# An antibody interface on UPF0147 protein ENF51_00280

The lone tryptophan of UPF0147 protein ENF51_00280 lay on a helix in the modelled binding site, with a tyrosine and an isoleucine nearby and acidic residues toward the edges. The binder was an antibody Fv made of heavy-chain (HC) and light-chain (LC) variable domains. All structures and binding outcomes described here came from computation, and none from experiment.

Target sequence: MRKVVEKVVKLLEEVINDRTVPRNIREAVRRAKECLMEEGKDLAVRADEAIQILEEVSSDLNLPIYTRTQIWNAISMLEEAQNI

Starting design: VH: EVQLQESGPSLVKPSQTLSLTCSVTGDSVTSQVRSWIRKFPGNKLEYMGYINYRGTTSYHPSLKSRISITRDTSKNQHYLQLSSVTTEDTATYYCANNLGDYWGEGTLVTVSA VL: DIVLTQSPATLSVTPGDSVSLSCRASQSVGRYLHWYQQKSHESPRLLIKYASTRESGIPSRFSGSGSGTDFTLSINSVETEDFGMYFCQQLNSLPLTFGGGTKLEIK

Predicted structure:
Amino acid sequence: MRKVVEKVVKLLEEVINDRTVPRNIREAVRRAKECLMEEGKDLAVRADEAIQILEEVSSDLNLPIYTRTQIWNAISMLEEAQNI
Amino acid sequence: EVQLQESGPSLVKPSQTLSLTCSVTGDSVTSQVRSWIRKFPGNKLEYMGYINYRGTTSYHPSLKSRISITRDTSKNQHYLQLSSVTTEDTATYYCANNLGDYWGEGTLVTVSA
Amino acid sequence: DIVLTQSPATLSVTPGDSVSLSCRASQSVGRYLHWYQQKSHESPRLLIKYASTRESGIPSRFSGSGSGTDFTLSINSVETEDFGMYFCQQLNSLPLTFGGGTKLEIK
Repeated sequence: MRKVVEKVVKLLEEVINDRTVPRNIREAVRRAKECLMEEGKDLAVRADEAIQILEEVSSDLNLPIYTRTQIWNAISMLEEAQNI
Repeated sequence: EVQLQESGPSLVKPSQTLSLTCSVTGDSVTSQVRSWIRKFPGNKLEYMGYINYRGTTSYHPSLKSRISITRDTSKNQHYLQLSSVTTEDTATYYCANNLGDYWGEGTLVTVSA
Repeated sequence: DIVLTQSPATLSVTPGDSVSLSCRASQSVGRYLHWYQQKSHESPRLLIKYASTRESGIPSRFSGSGSGTDFTLSINSVETEDFGMYFCQQLNSLPLTFGGGTKLEIK
């Protein structure tokens, strides 16, 4: 779980720092990252909260396709870690 | 370490269906978007399509009527099917992570009578 | 479809030379352009993503620049292992497209 969270956080940081991504999307991805890093909750709960935010982000038609695939990959890694 | 390996026939007759397998090791097949890309004689590359973590696909418009990308999570594989092939489908076929971050070894498929 | 035009088609150099390879897009792709190297009998290898971010393990002599429609891959002091094909790919919009490639060969 924690190694998966580290990979996902690094991937989300790439999106947050990409100024060609619309500001509202970067802010939403930042919120998902913050959920993953909140130490006061169980890691599986943090992952679930982040997944909900990221699924909404991934449906935005204004995303460049590469950014959308980064979000999809983040969701998938978190979901698989929860189901093991 | 993630590895990708294409497999399937090297010779297919016109009008048949080309079927290729990409075997993924070191990673779950659903953890990344999985792509198929082909390289024609003369170094022309064509992005064929992808399958995402939910199984949703996107295909190149010129292939949309003939292409299918699927997966089997229990075997950790994804597949390319291309129907009604012609000699113009002769190419080296690659599976790739994401949209091209890492490519398999590739497999040459020749379409010939 | 977004057309990527790579120039020159062939670039003949002596090891130690510094070179620049061009990729031009028919419409803006922002920074969503990747560069690949393909040596003989090998699969393509990602060199540069987001126009300018070097992939892990890629030597520092490779660098990328540009945004929008005009992109450059630079190789400072070409080494013998650098000869081969170089492709650009746009990842902004579907269908994803590649350039026609530049062959880097020994003079």

Numbering runs sequentially along each chain and follows no antibody scheme. Binder residues are marked HC or LC, and unmarked residues belong to the target. In the starting model, the HC covered the helical face from Thr69 to Glu80, while the LC surrounded Ile65 and Tyr66 and reached the loop bearing Asp18 and Thr20. Each variant carried two substitutions and was compared with the baseline, the best design up to that point.

## The Trp72 face

HC Val33 to Ile in CDR-H1, together with HC Tyr53 to Leu in CDR-H2, was computed to be strongly unfavorable. In the baseline, the valine rested against Thr69 and Trp72 and made a backbone hydrogen bond to Asn73, while the tyrosine covered Trp72, Ile75 and Ser76. The variant could not be placed reliably on the target, so its contacts were unknown. Isoleucine may have crowded a snug site, or leucine may have covered the helix less well than a flat ring.

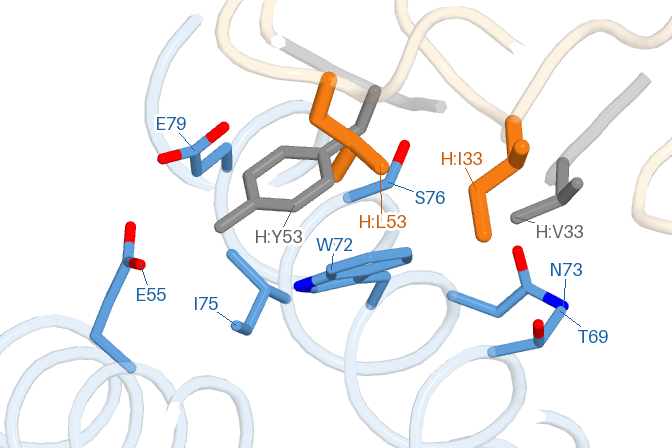
HC Val33 to Ile and HC Tyr53 to Leu near Thr69, Trp72 and Ser76, with old side chains in gray, new ones in orange and target residues in blue. Dashes in these pictures mark polar contacts in a single prediction; the text follows the consensus of the predictions, so the two can differ.

## CDR-L3 at Ile65 and Tyr66

For LC Asn92 to Gly with LC Leu94 to Asn, the predicted effect was strongly negative. The asparagine had formed a main-chain hydrogen bond with Ile65, and the leucine had leaned on the same residue. Neither replacement kept a consistent contact, and LC Tyr32 lost its interactions with Asp18, Tyr66 and Thr67. Glycine may have loosened the loop, and a polar amide was probably a poor partner for isoleucine.

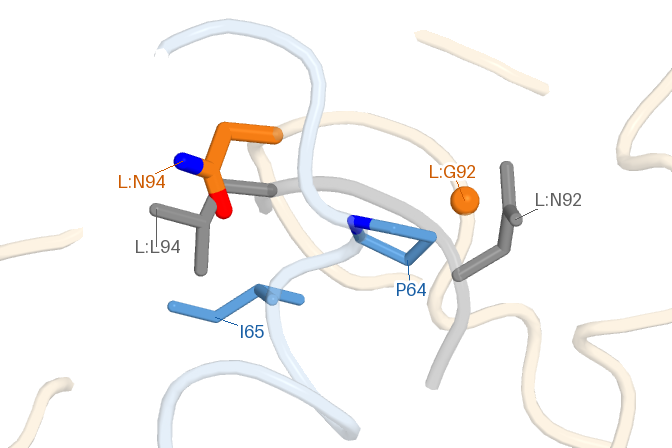
LC Asn92 to Gly and LC Leu94 to Asn beside Pro64 and Ile65.

LC Leu91 to Ile plus LC Ser93 to Gly was computed to be unfavorable. The isoleucine still touched Tyr66 but lacked the main-chain hydrogen bond the leucine had made with it, and LC position 93 only grazed Ile65 before and after. LC Asn92 and LC Leu94 also lost their hold on Ile65, and LC Tyr32 its bond to Thr67. Either branching close to the backbone or the flexibility of glycine could have shifted the loop out of register.

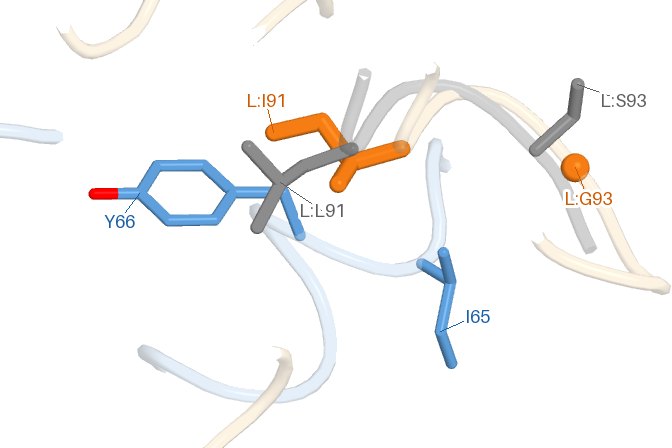
LC Leu91 to Ile and LC Ser93 to Gly next to Ile65 and Tyr66.

## Around Tyr66 and along the helix

Combining HC Leu99 to Pro with LC Tyr32 to Leu had a large negative predicted effect. The CDR-H3 leucine had nestled against Ile65, Tyr66 and Thr69. The CDR-L1 tyrosine had contacted Pro64 and Tyr66 and hydrogen bonded to Asp18, Thr20 and Thr67. No dependable complex emerged for the variant. Proline may have distorted the short CDR-H3, although the two substitutions could not be separated.

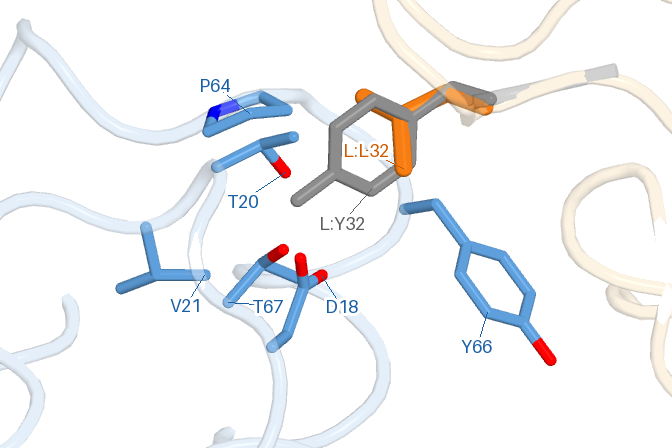
LC Tyr32 to Leu, superimposed on the earlier design's pose, near Asp18, Thr20, Pro64, Tyr66 and Thr67.

HC Asn52 to Trp and HC Asp101 to Val were together computed to be highly unfavorable. The CDR-H2 asparagine had sat directly against Trp72, whereas the CDR-H3 aspartate only brushed Tyr66. The variant's placement was too uncertain to assign contacts. An indole may have been too large for the space beside Trp72, and removing the aspartate could also have altered the shape of its loop.

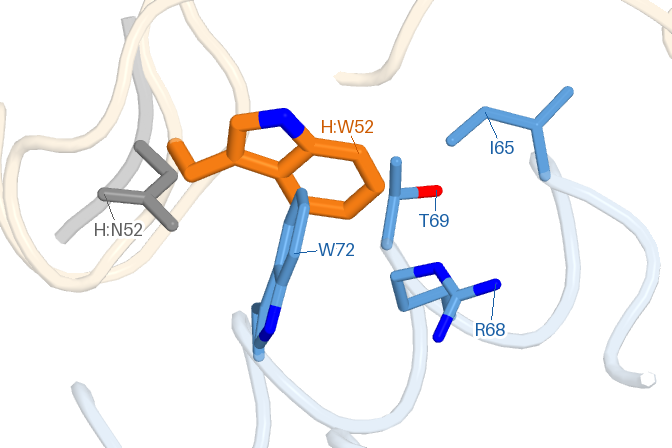
HC Asn52 to Trp, overlaid on the earlier design's pose, beside Ile65, Arg68, Thr69 and Trp72.

The predicted effect of HC Thr30 to Lys with HC Arg54 to Tyr was sharply negative. The threonine had hydrogen bonded to Glu80 and, through the backbone, to Ser76, and the arginine had formed salt bridges with Glu55 and Glu79. The variant yielded no trustworthy binding mode. Tyrosine could not supply a positive charge to the two glutamates, a plausible cost that a lysine elsewhere on this acidic edge did not appear to offset.

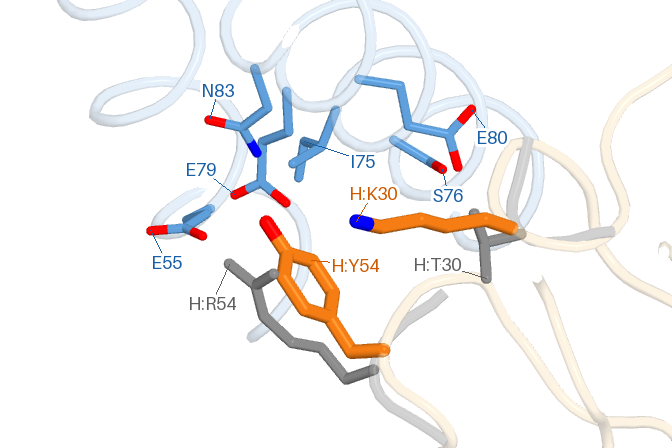
HC Thr30 to Lys and HC Arg54 to Tyr, placed on the earlier design's pose, near Glu55, Ser76, Glu79 and Glu80.

HC Gln32 to Leu in CDR-H1, paired with HC Asn98 to Leu in CDR-H3, was computed to be favorable, and the variant became the baseline. HC Leu32 lay against Asn73, as the glutamine had. HC Asn98 had only skimmed Asn73, whereas the leucine in its place settled against Thr69, although HC Leu99 gave up its contact with Ile65. Added nonpolar packing on the helix was a reasonable explanation for the gain.

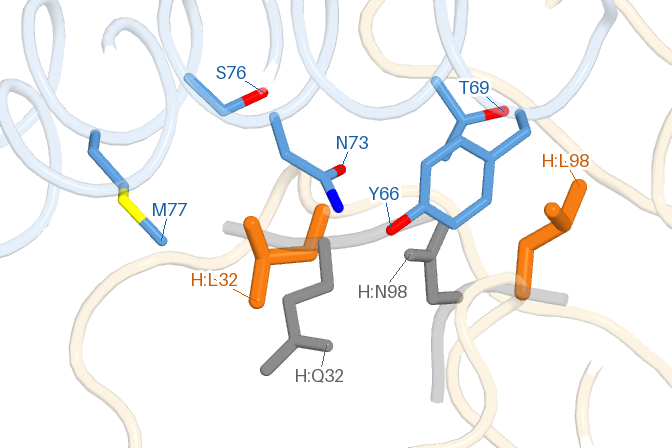
HC Gln32 to Leu and HC Asn98 to Leu near Tyr66, Thr69 and Asn73.

## The first loop of each chain

HC Ser31 to Ala with LC Tyr32 to Asp had a negative predicted effect. The backbone hydrogen bond at HC position 31 moved from Ser76 to Glu80. The aspartate stayed in contact with Pro64 and Tyr66 but made none of the tyrosine's hydrogen bonds to Asp18, Thr20 and Thr67, while LC Arg31 came to rest against Thr20. The lost bonds, or a new negative charge near Asp18, may have been costly in this background.

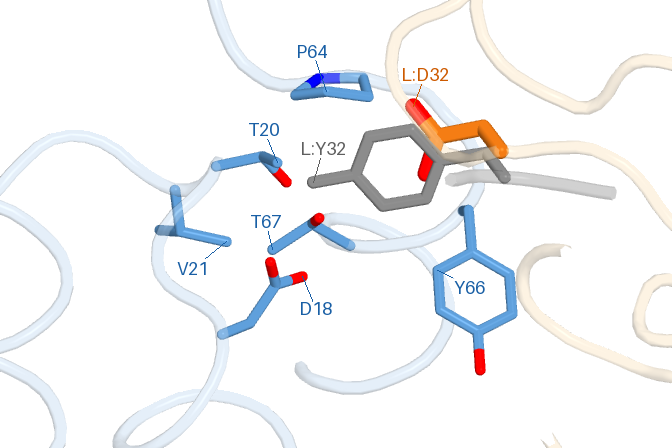
LC Tyr32 to Asp among Asp18, Thr20, Pro64, Tyr66 and Thr67.

With HC Val29 to Ile and HC Leu32 to Gln, the predicted effect was about neutral, and the baseline was kept. Neither residue at HC position 29 engaged the target consistently. The restored glutamine hydrogen bonded to Asn73, where the leucine had offered nonpolar contact. This suggested that HC position 32 accepted either chemistry and that the earlier gain owed more to HC Leu98, though the accompanying isoleucine left that inference uncertain.

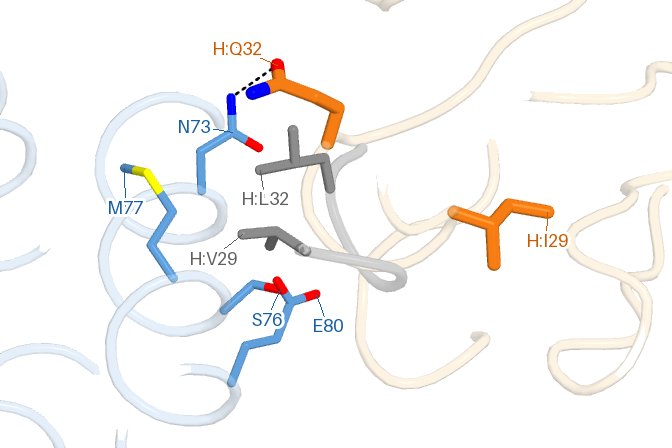
HC Val29 to Ile and HC Leu32 to Gln near Asn73, Ser76, Met77 and Glu80.

## From the central loops to Asp18

HC Leu98 to Tyr alongside LC Leu91 to Thr was computed to be very unfavorable. The HC leucine had contacted Thr69, and the LC leucine had met Tyr66 through both packing and a main-chain hydrogen bond. The model gave no credible arrangement for the variant. Tyrosine may have overfilled the space at Thr69, and threonine, which branches near the backbone as isoleucine does, may have disturbed CDR-L3.

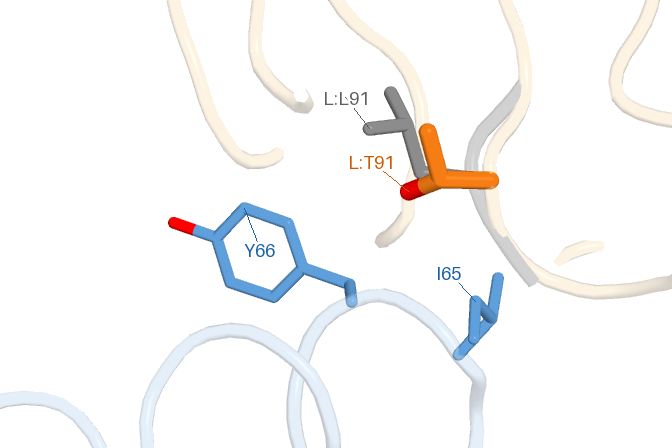
LC Leu91 to Thr, superimposed on the earlier design's pose, beside Ile65 and Tyr66.

For HC Ser31 to Ala with LC Tyr50 to Lys, the predicted effect was positive, and both substitutions were carried forward. The alanine lost the serine's backbone bond to Ser76 and only grazed the helix. In CDR-L2, the tyrosine had touched Tyr66 and Asp18 and hydrogen bonded to the latter. Lysine kept the Tyr66 contact and formed a salt bridge with Asp18, and LC Arg31 gained contact with Thr20. Charge pairing was the likelier source of the gain, since the alanine had also appeared in an unfavorable variant, but the lysine was not tested alone.

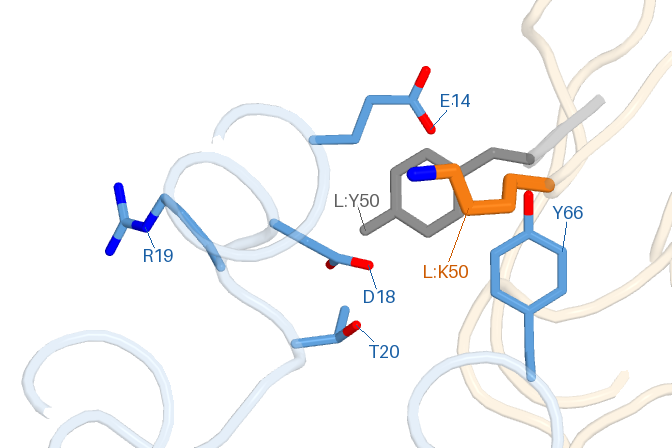
LC Tyr50 to Lys near Glu14, Asp18, Thr20 and Tyr66.

HC Tyr50 to His plus LC Leu91 to Tyr was computed to be strongly unfavorable. The smaller histidine in CDR-H2 scarcely reached Trp72, against which HC Tyr50 had rested. LC Tyr91 retained both interactions with Tyr66 and added contact with Ile65 and a hydrogen bond to Thr69. CDR-H1 rearranged, losing the bond from HC Ser28 to Glu80, exchanging backbone bonds at Ser76 and Glu80, and touching Met77. Poorer coverage of Trp72, or displacement by the bulkier LC residue, may have outweighed the new contacts.

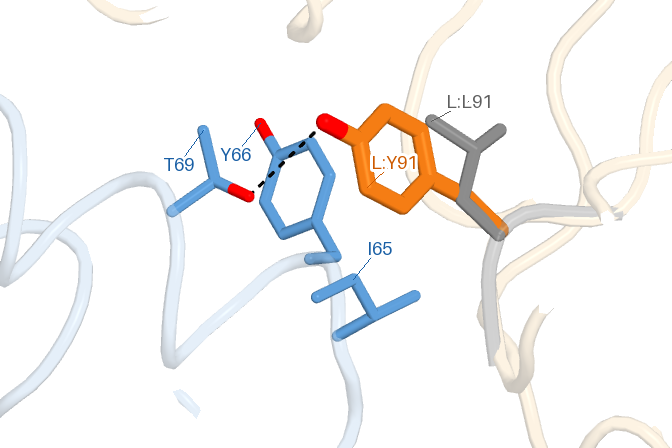
LC Leu91 to Tyr beside Ile65, Tyr66 and Thr69.

## Charges at the rim and the edge of Trp72

LC Arg31 to Glu with LC Tyr32 to Asp had a positive predicted effect, and the variant became the baseline. The glutamate preserved the contact with Thr20 but put a like charge close to Asp18. The aspartate still touched Tyr66, without the tyrosine's Pro64 contact or its bonds to Thr20 and Thr67. These local changes did not explain the gain. Elsewhere, however, LC Lys49 gained a salt bridge with Glu14, LC Lys50 a hydrogen bond to Thr20, and HC Leu98 a contact with Ile65. LC Asp32 had earlier been part of an unfavorable variant, so its value may have depended on its neighbors, LC Glu31 and LC Lys50.

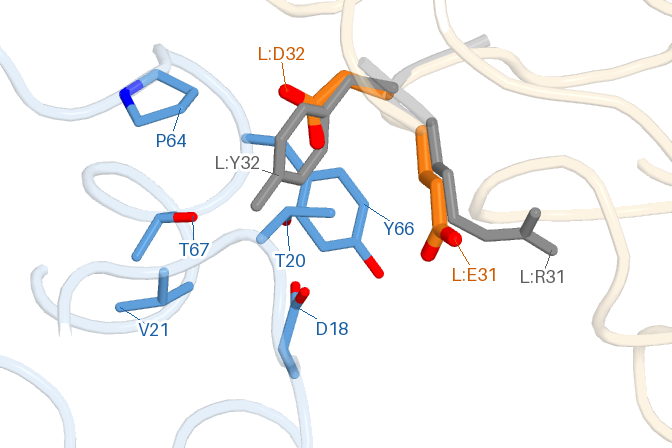
LC Arg31 to Glu and LC Tyr32 to Asp near Asp18, Thr20, Pro64 and Tyr66.

LC Glu31 to Lys combined with LC Lys50 to Tyr was computed to be highly unfavorable. The new lysine removed the like charge near Asp18 but formed no salt bridge and almost lost touch with Thr20. The tyrosine contacted Asp18 and Tyr66 and hydrogen bonded to Asp18 and Thr20, yet could not replace the ion pair. The result was consistent with a preference for positive charge specifically at LC position 50.

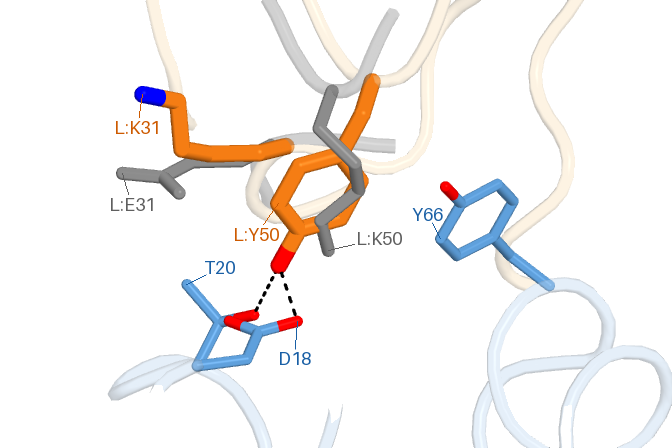
LC Glu31 to Lys and LC Lys50 to Tyr beside Asp18, Thr20 and Tyr66.

The predicted effect of HC Asn52 to Phe with LC Lys50 to Asp was large and negative. The asparagine had lain against Trp72, and the lysine had engaged Asp18, Thr20 and Tyr66. No reliable complex was obtained. Aspartate would be expected to repel Asp18, and phenylalanine, like tryptophan before it, may have crowded Trp72. Either could account for the result.

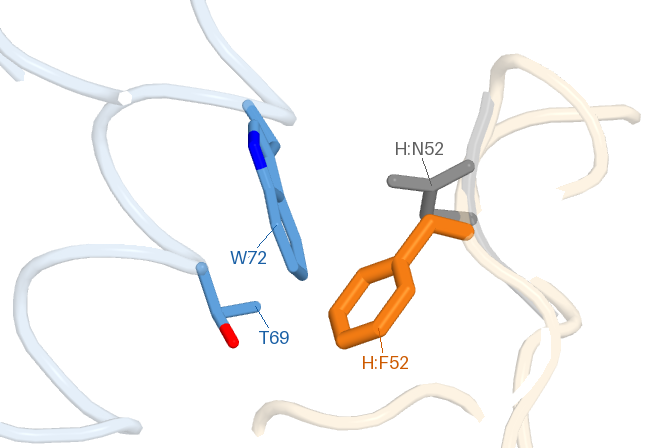
HC Asn52 to Phe, overlaid on the earlier design's pose, next to Thr69 and Trp72.

## The whole interface

The best design overall carried HC Ala31, HC Leu32, HC Leu98, LC Glu31, LC Asp32 and LC Lys50. It was computed to be far more favorable than the starting design, and its interface was predicted with confidence.

Final design: VH: EVQLQESGPSLVKPSQTLSLTCSVTGDSVTALVRSWIRKFPGNKLEYMGYINYRGTTSYHPSLKSRISITRDTSKNQHYLQLSSVTTEDTATYYCANLLGDYWGEGTLVTVSA VL: DIVLTQSPATLSVTPGDSVSLSCRASQSVGEDLHWYQQKSHESPRLLIKKASTRESGIPSRFSGSGSGTDFTLSINSVETEDFGMYFCQQLNSLPLTFGGGTKLEIK

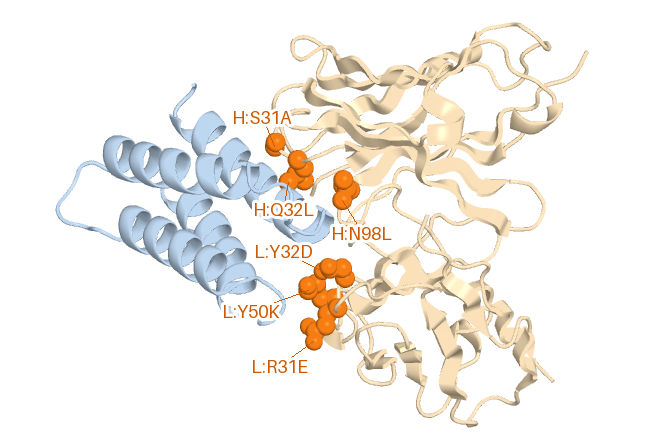
The final complex, with the target in pale blue, the binder in pale orange and side chains that differ from the start as orange spheres.

The predictions favored a closely fitted center, although paired substitutions left each individual preference an inference. Trp72 was best covered by aromatic HC Tyr50 and HC Tyr53 with compact HC Val33 and HC Asn52. Ile65, Tyr66 and Thr69 suited leucines at HC positions 98 and 99 and LC positions 91 and 94, with CDR-L3 holding its main-chain bonds through LC Leu91 and LC Asn92.

At the acidic edges, the models favored well-placed positive charges: HC Arg54 for Glu55 and Glu79, LC Lys49 for Glu14, and LC Lys50 for Asp18. Small hydroxyl-bearing residues at HC positions 28 and 30 served Glu80. HC position 32 appeared tolerant, and the acidic pair at LC positions 31 and 32 was favored with LC Lys50 present. The predictions argued against large rings at HC positions 52 and 98, proline at HC position 99, glycine in CDR-L3, replacing LC Leu91, and removing the positive charge at HC position 54 or LC position 50.